# Interface edits in a minibinder for a phosphate ABC transporter substrate-binding protein

The target is the phosphate ABC transporter substrate-binding protein from Pseudoalteromonas.

Target sequence: MRAFIITCALYALLSAVAYGQEKIAVIVNKANPTQSLTTKQLVDLYMGRLIAFPSGEHAAPLDMQPDSLLREQFYQGLTKRPIGSINAYWSRVKFSGHAKPPLTMASSAEVIKRVREIDNAIGYVKLKEVTNDVKVVYTLVQ

Starting binder sequence: MLPRKERLKYYNPDVENRKYSDEEKQEMIDEYKRNYDPDISDEEALADVYYDQLDEIFHQYFGPNYDEEEQ

Predicted complex (target, then binder):
């Protein structure tokens, strides 16, 4: 009985570590000539400092709902800043009119659909949700 | 600081900025040229104004050295 309990506790501990490793994929349309983006380019795109892909084509960044865990994980992993700082930044930027925040989507399925339909869309989803009809240009490891 | 050519990628004059009227934008352009660079185009001046304002806001929330910390 004690050896079984120790073994189960070890498996549960290993499982908990494995479950904390969710990867986030940044996706674009298959027709978009961009093959990869740097962390700096993505921070600049999603914070409204950069408005174009390397090709010069205007980017249309897609965001998740404000209370989404995926959104929090994306911004904190990408920027290394708390989500509260991201939200405060956008509140200030929207007030000044210097940039437009990314377009909010209701779900990962909507992000994938928009990326498939619009050749300058860029969005993020869990890596396991990626389909063969979109292109991954960056993978965020938390 | 980015070179001016690269800063034009950070501003699209056709992107809707509904905060400022055309008259307000011209005032911002004129002030920028007067204080910093009188020989640039209106488009370049407006792009520089927007870049500088957004860059200042960004560093208020991300820290003054954020761009240097990221390779």
């Amino acid at each position: 009985m004690r050896a079984f309990i120790i073994t189960c506790a070890l498996y549960a501990l290993l499982s908990a570590v494995a479950y904390g490793q969710e990867k986030i994929a940044v996706i674009v349309n298959k027709a978009n000539p961009t093959q990869s983006l740097t962390t700096k380019q993505l921070v600049d795109l999603y914070m409204g400092r950069l408005i174009a892909f390397p090709s010069g084509e205007h980017a249309a960044p897609l965001d998740m709902q404000p209370d989404s865990l995926l959104r929090e994980q994306f911004y904190q992993g990408l920027t290394k800043r708390p989500i509260g700082s991201i939200n405060a930044y956008w509140s200030r930027v929207k007030f000044s009119g210097h940039a437009k925040p990314p377009l909010t989507m209701a779900s990962s399925a909507e992000v994938i659909k928009r990326v498939r339909e619009i050749d300058n869309a860029i969005g993020y989803v869990k890596l396991k949700e990626v389909t063969n009809d979109v292109k991954v240009v960056y993978t965020l490891v938390q | 600081m980015l070179p001016r050519k690269e800063r034009l990628k950070y501003y699209n004059p056709d992107v809707e900025n509904r905060k400022y009227s055309d008259e307000e934008k011209q005032e911002m352009i004129d002030e920028y040229k007067r204080n910093y660079d009188p020989d640039i185009s209106d488009e370049e001046a407006l792009a520089d104004v927007y870049y500088d304002q957004l860059d200042e806001i960004f560093h208020q929330y991300f820290g003054p050295n954020y761009d240097e910390e990221e390779q």

All structures are computer models, and every effect on binding is predicted from them rather than measured.

## Helix 3 and the target's hydrophobic patch

The first step applies V15→E + K19→N + F62→W to the starting binder. V15 has no stable target contact, K19 grazes target S96, and F62 lies among target M47, T79, R81, I86 and Y89. Predicted binding is essentially unchanged, so the start remains the parent sequence, the best design so far and the basis for the next step. W62 keeps the same neighbours but loses a backbone hydrogen bond to target R81, while N19 hydrogen-bonds to the backbone of target F95 and E15 brushes target K100.

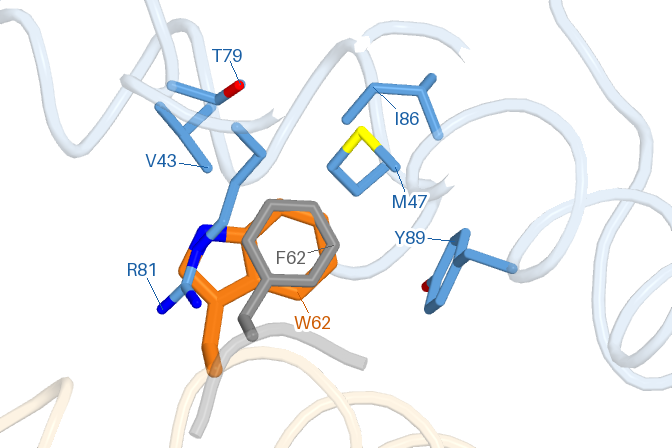
Binder edit F62→W, with the old side chain in gray, the new one in orange, and target V43, M47, T79, R81, I86 and Y89 in blue. Throughout, dashed lines are the polar contacts of just the one model drawn; a bond that most other predictions lack is treated as absent in the text.

F58→I replaces a binder ring that rests against target V43, M47, R49 and Y89. The edit is predicted to diminish binding sharply and is dropped. The variant cannot be placed reliably on the target, so its contacts are unknown. A smaller, β-branched side chain probably cannot fill the space the ring occupies.

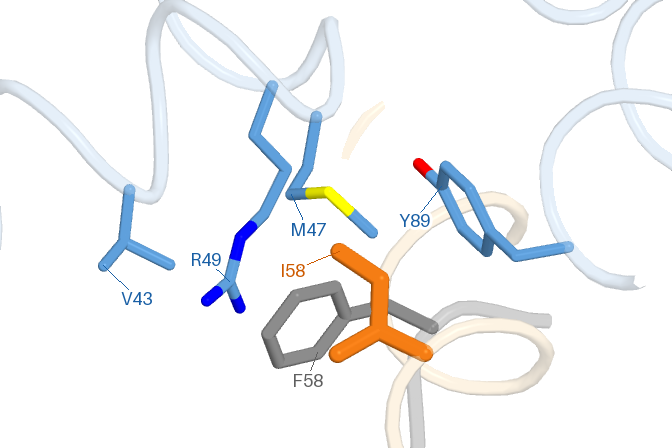
Binder edit F58→I with target V43, M47, R49 and Y89.

Y50→A trims a helix 3 tyrosine that only skims target H98. Predicted binding is improved, and A50 enters the parent sequence. The alanine makes no persistent target contact, so no new interaction explains the gain. Removing a bulky ring may leave more room around target H98.

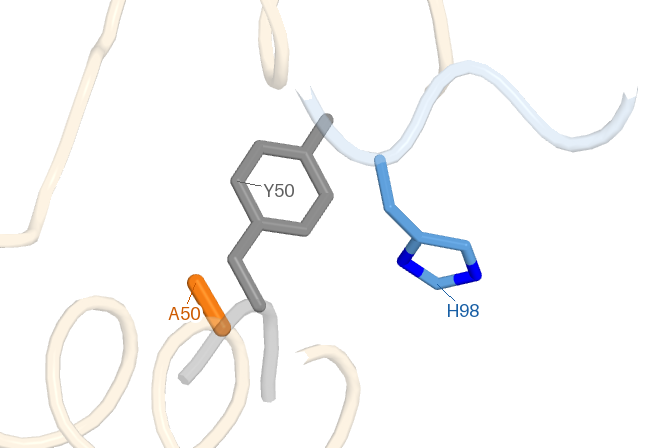
Binder edit Y50→A near target H98.

The next step makes F62→W alone, at the binder site bounded by target M47, T79, R81, I86 and Y89. The modelled interface deteriorates markedly, and F62 stays. The tryptophan reaches target V43 but leaves Y89, and nearby binder Y66 loses its contact with target R81 and its hydrogen bond to the T79 backbone. The larger ring may displace Y66, a cost that the different sequence context could have masked in the first step.

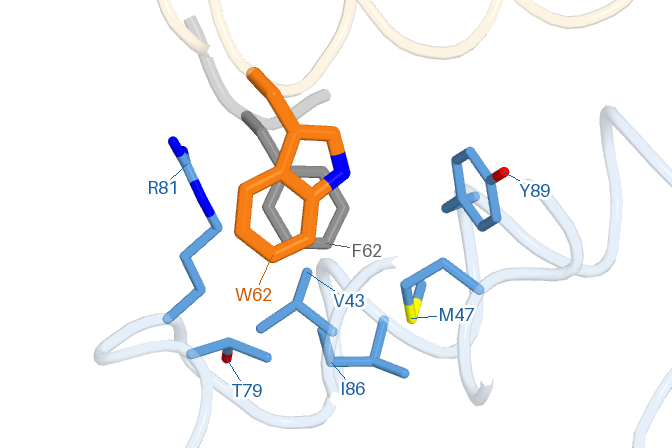
Binder edit F62→W among target V43, M47, T79, R81, I86 and Y89.

## Helix 1, the adjoining loop and the surface around target H98

L8→R changes a helix 1 leucine that has no regular partner on the target. The edit is predicted to be beneficial and is carried forward. R8 has no regular partner either, although binder N12 gains a hydrogen bond to the backbone of target G48 and other contacts come and go. The effect seems indirect, perhaps because a charged side chain suits this position better than a hydrophobic one.

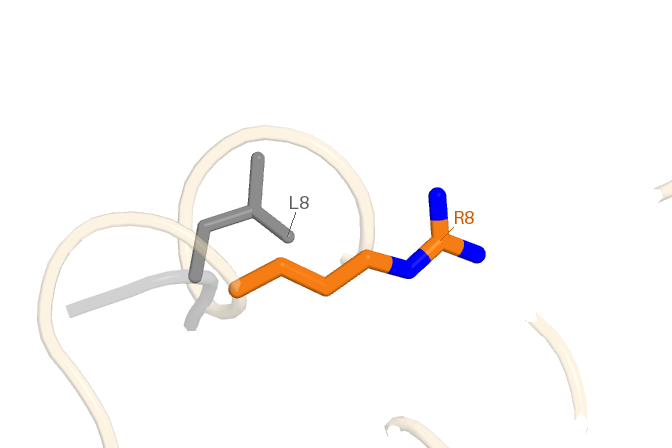
Binder edit L8→R, with no target residue near enough to be drawn.

In the binder loop, R18→L removes an arginine that leans on target H98 and hydrogen-bonds to its backbone. Predicted binding is stronger, and L18 joins the parent sequence. Leucine gives up the hydrogen bond but stays against the histidine, while binder Y61 and F62 regain contact with target R92 and Y89, respectively. Compact nonpolar packing appears to matter more here than the polar bond.

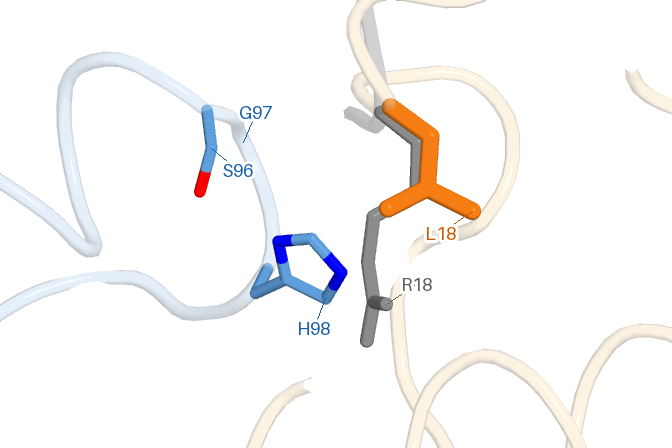
Binder edit R18→L beside target S96, G97 and H98.

N17→F + K19→Y + L54→F introduces aromatic rings into the loop and helix 3. Binder N17 grazes target S96, G97 and K100, K19 pairs backbone to backbone with target S96, and L54 sits against target R49, V93 and H98. Predicted binding is greatly reduced, and the set is discarded. Y19 loses the backbone pairing, F54 spreads onto target G48 and A99, and binder I57 and F58 lose contact with target Y89 and V43, respectively. Crowding at position 54 is plausible, but the edits cannot be separated.

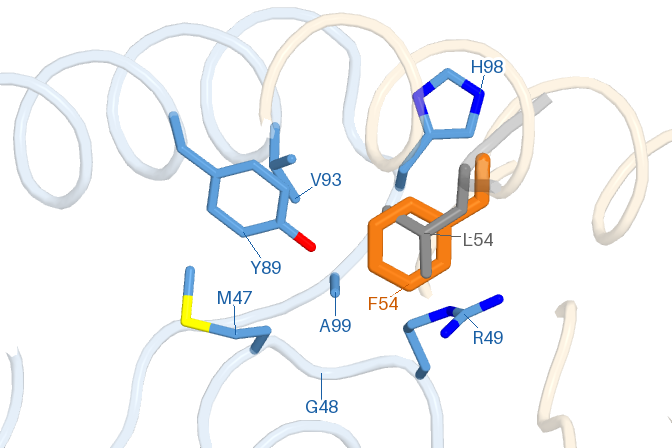
Binder edit L54→F with target residues including G48, R49, V93, H98 and A99.

N12→Y enlarges a binder loop residue that lies against target I51. The edit is predicted to be neutral and is not kept. Tyrosine touches the same isoleucine and nothing new, suggesting that its extra surface goes unused.

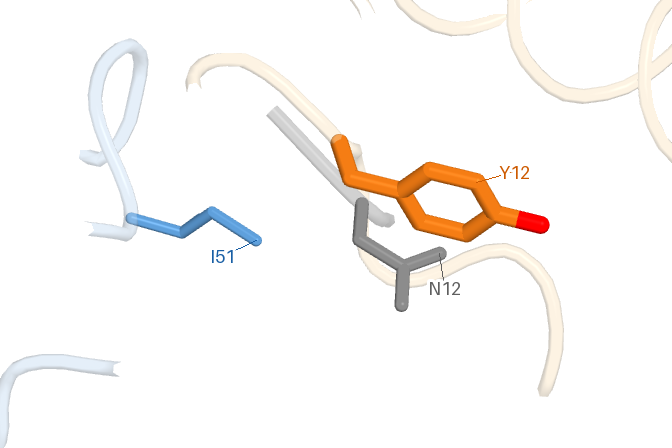
Binder edit N12→Y next to target I51.

## Helix 4 and target T79

Y66→L replaces a binder tyrosine that covers target V43, T79 and R81 and hydrogen-bonds to the T79 backbone. Predicted binding is weaker, so the parent sequence keeps Y66. Leucine retains only the packing against target T79, which binder F62 now ceases to touch. The site probably needs the reach of the ring, its hydroxyl group, or both.

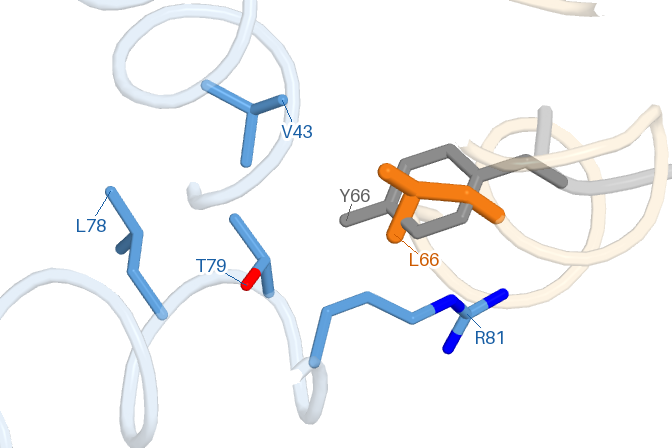
Binder edit Y66→L with target V43, L78, T79 and R81.

## The target loops around S96 and R49

N17→H alters a binder residue in marginal contact with target S96, G97 and K100. Predicted binding is about the same, and N17 remains. Histidine likewise only brushes target S96 and G97, as expected for a position at the edge of the interface.

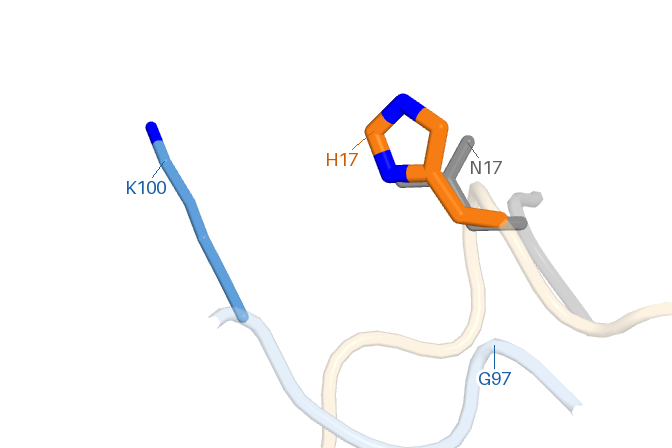
Binder edit N17→H near target G97 and K100.

K19→N is next made alone, where the binder lysine rests on target S96 and shares a backbone hydrogen bond with it. This edit is predicted to be neutral, leaving the parent sequence as it is. Asparagine preserves both interactions, which suggests that they depend mostly on the main chain.

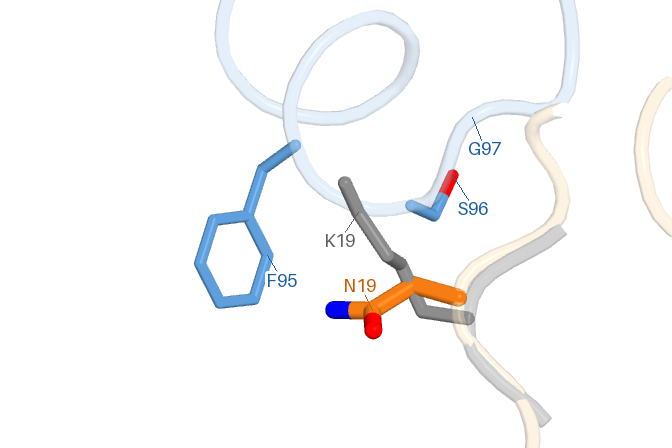
Binder edit K19→N alongside target F95, S96 and G97.

L54→Y puts a polar ring in place of the binder leucine lodged among target R49, V93 and H98. The modelled interface deteriorates, and L54 is retained. Tyrosine makes more contacts, including hydrogen bonds to target Y89 and the backbones of M47 and G48. However, binder I57, Y61 and F62 separate from target Y89, R92 and I86, respectively. The ring seems to gain its local contacts at the expense of packing along helix 3.

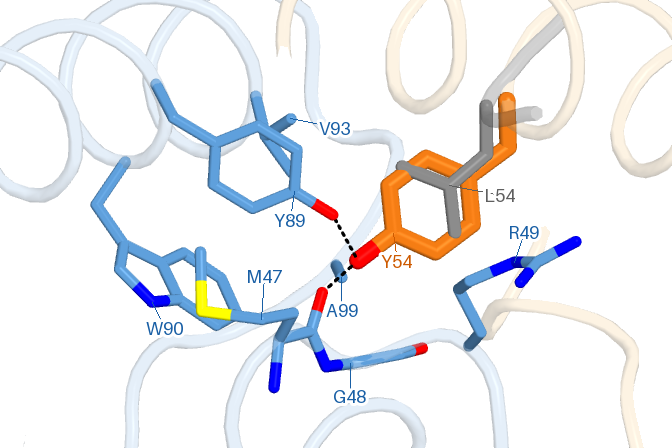
Binder edit L54→Y among target M47, G48, R49, Y89, W90, V93 and A99.

K19→E + L54→K + E69→D changes the binder lysine paired with target S96, the leucine against target R49, V93 and H98, and a glutamate with no lasting contact in this parent sequence. The combination is predicted to be strongly deleterious and is set aside. E19 keeps the lysine's contacts, and D69 stays unengaged. K54 hydrogen-bonds to the backbone of target G48 but leaves R49 and V93, and binder Y10 loses its backbone pairing with target I51. A positive charge in a largely nonpolar site beside target R49 is a likely cause, though it is not tested alone.

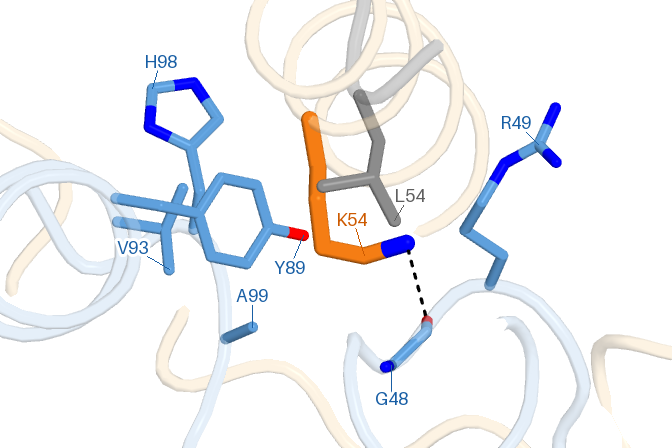
Binder edit L54→K with target G48, R49, Y89, V93, H98 and A99.

H59→D places an acid where the binder histidine just reaches target R49. Predicted binding is effectively unchanged, and H59 stays. The aspartate forms no stable contact, so it is probably poorly placed to pair with the arginine.

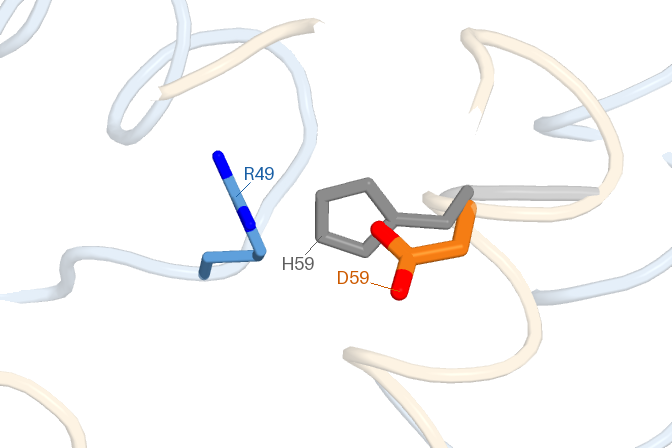
Binder edit H59→D near target R49.

L18→M exchanges the binder leucine on target H98 for an unbranched, more flexible side chain. The edit is predicted to diminish binding and is not adopted. Methionine makes only glancing contact with target S96, G97 and H98, and binder Y61 and F62 lose the contacts they recovered with L18. Since leucine also outperforms arginine, its compact shape may count as well as its hydrophobicity.

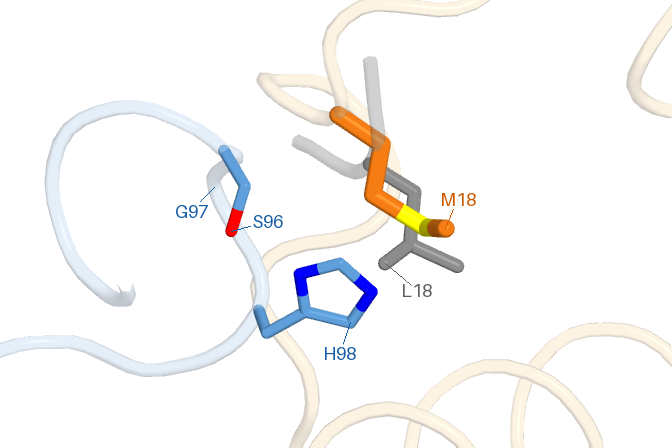
Binder edit L18→M beside target S96, G97 and H98.

## Helices 3 and 4 against the target helices

I57→D introduces a charge where the binder isoleucine meets target Y89, R92 and H98. Predicted binding is reduced, and I57 is kept. Aspartate forms a salt bridge with target R92 and a hydrogen bond to H98, but no longer touches Y89, and binder Y66 parts from target T79. The polar bonds probably do not repay the lost nonpolar packing and the cost of stripping water from a carboxylate.

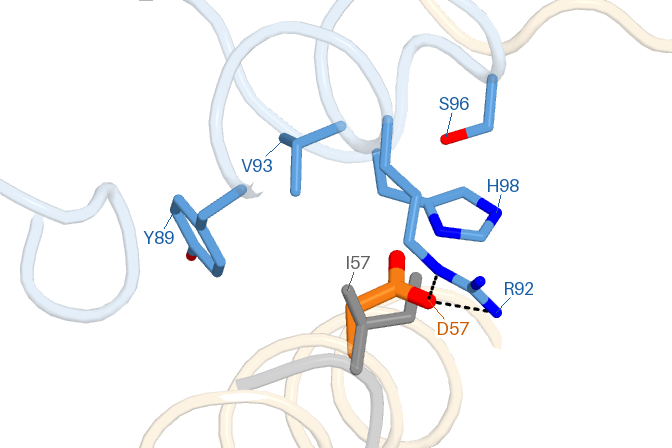
Binder edit I57→D with target Y89, R92, V93, S96 and H98.

F62→W is applied to the current parent sequence, in which the phenylalanine contacts target M47, T79, R81, I86 and Y89. Predicted binding is weaker, and the edit is dropped. Tryptophan keeps all these partners, but binder Y66 loses contact with target V43 and its hydrogen bond to the T79 backbone. Y66 loses some contact in every W62 variant, which supports the idea that the larger ring disturbs its neighbour.

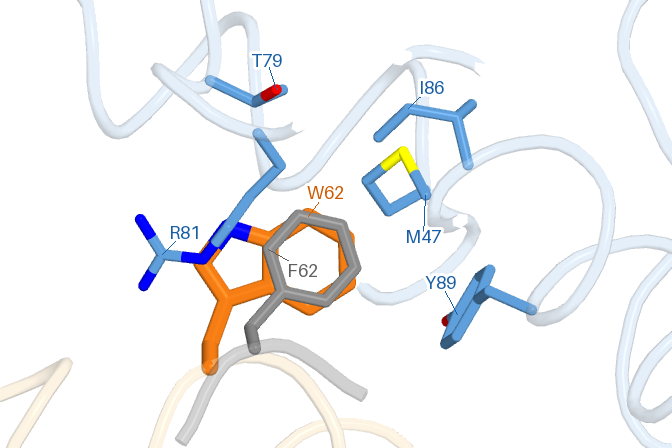
Binder edit F62→W among target M47, T79, R81, I86 and Y89.

P13→Y + K19→M + D67→Y combines edits in the loop and helix 4. Binder P13 skims target H98, and K19 pairs with target S96. Binder D67 forms salt bridges with target K40 and R49 but also lies close to the like-charged target D44. The combination is predicted to boost binding and is carried forward. Y13 has no stable contact, M19 preserves the backbone pairing, and Y67 lies against target K40 and D44, hydrogen-bonding to the latter. Binder N12 also gains hydrogen bonds to the backbones of target G48 and R49. Relief of repulsion at target D44 may contribute, but no edit can be credited individually.

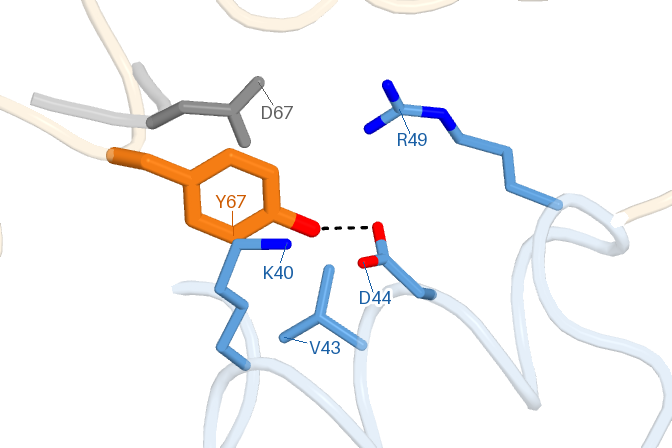
Binder edit D67→Y with target K40, V43, D44 and R49.

## The whole interface

The best design overall carries L8→R + P13→Y + R18→L + K19→M + Y50→A + D67→Y, and its predicted binding is much stronger than that of the starting binder.

Final binder sequence: MLPRKERRKYYNYDVENLMYSDEEKQEMIDEYKRNYDPDISDEEALADVAYDQLDEIFHQYFGPNYYEEEQ

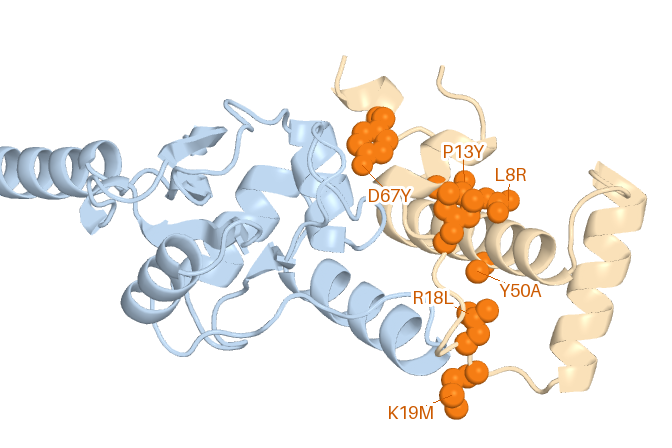
The final complex, with the target in pale blue, the binder in pale orange and the side chains that differ from the start as orange spheres.

The predictions favor a closely fitted hydrophobic face on binder helix 3, with aliphatic L54 and I57 near target V93 and H98, and phenylalanines at 58 and 62 against target M47 and Y89. They also favor tyrosine at binder position 66, reaching the backbone of target T79, and leucine at 18, resting on target H98. Around this core, binder Q53, D55 and Q60 make polar contacts with target H98, R49 and R92, respectively, though no edit tests them. Binder positions 10, 12 and 19 pair with the target backbone.

At the margins, the models prefer a small residue at binder position 50 and arginine over leucine at 8. They accommodate an uncharged tyrosine at 67 beside target D44, at least together with binder Y13 and M19. They disfavor replacing the rings at binder positions 58 and 66 with aliphatic side chains, enlarging 54 or 62, and placing charge at 57 or, less certainly, 54. In this core, new hydrogen bonds and salt bridges are not predicted to compensate for disrupted packing.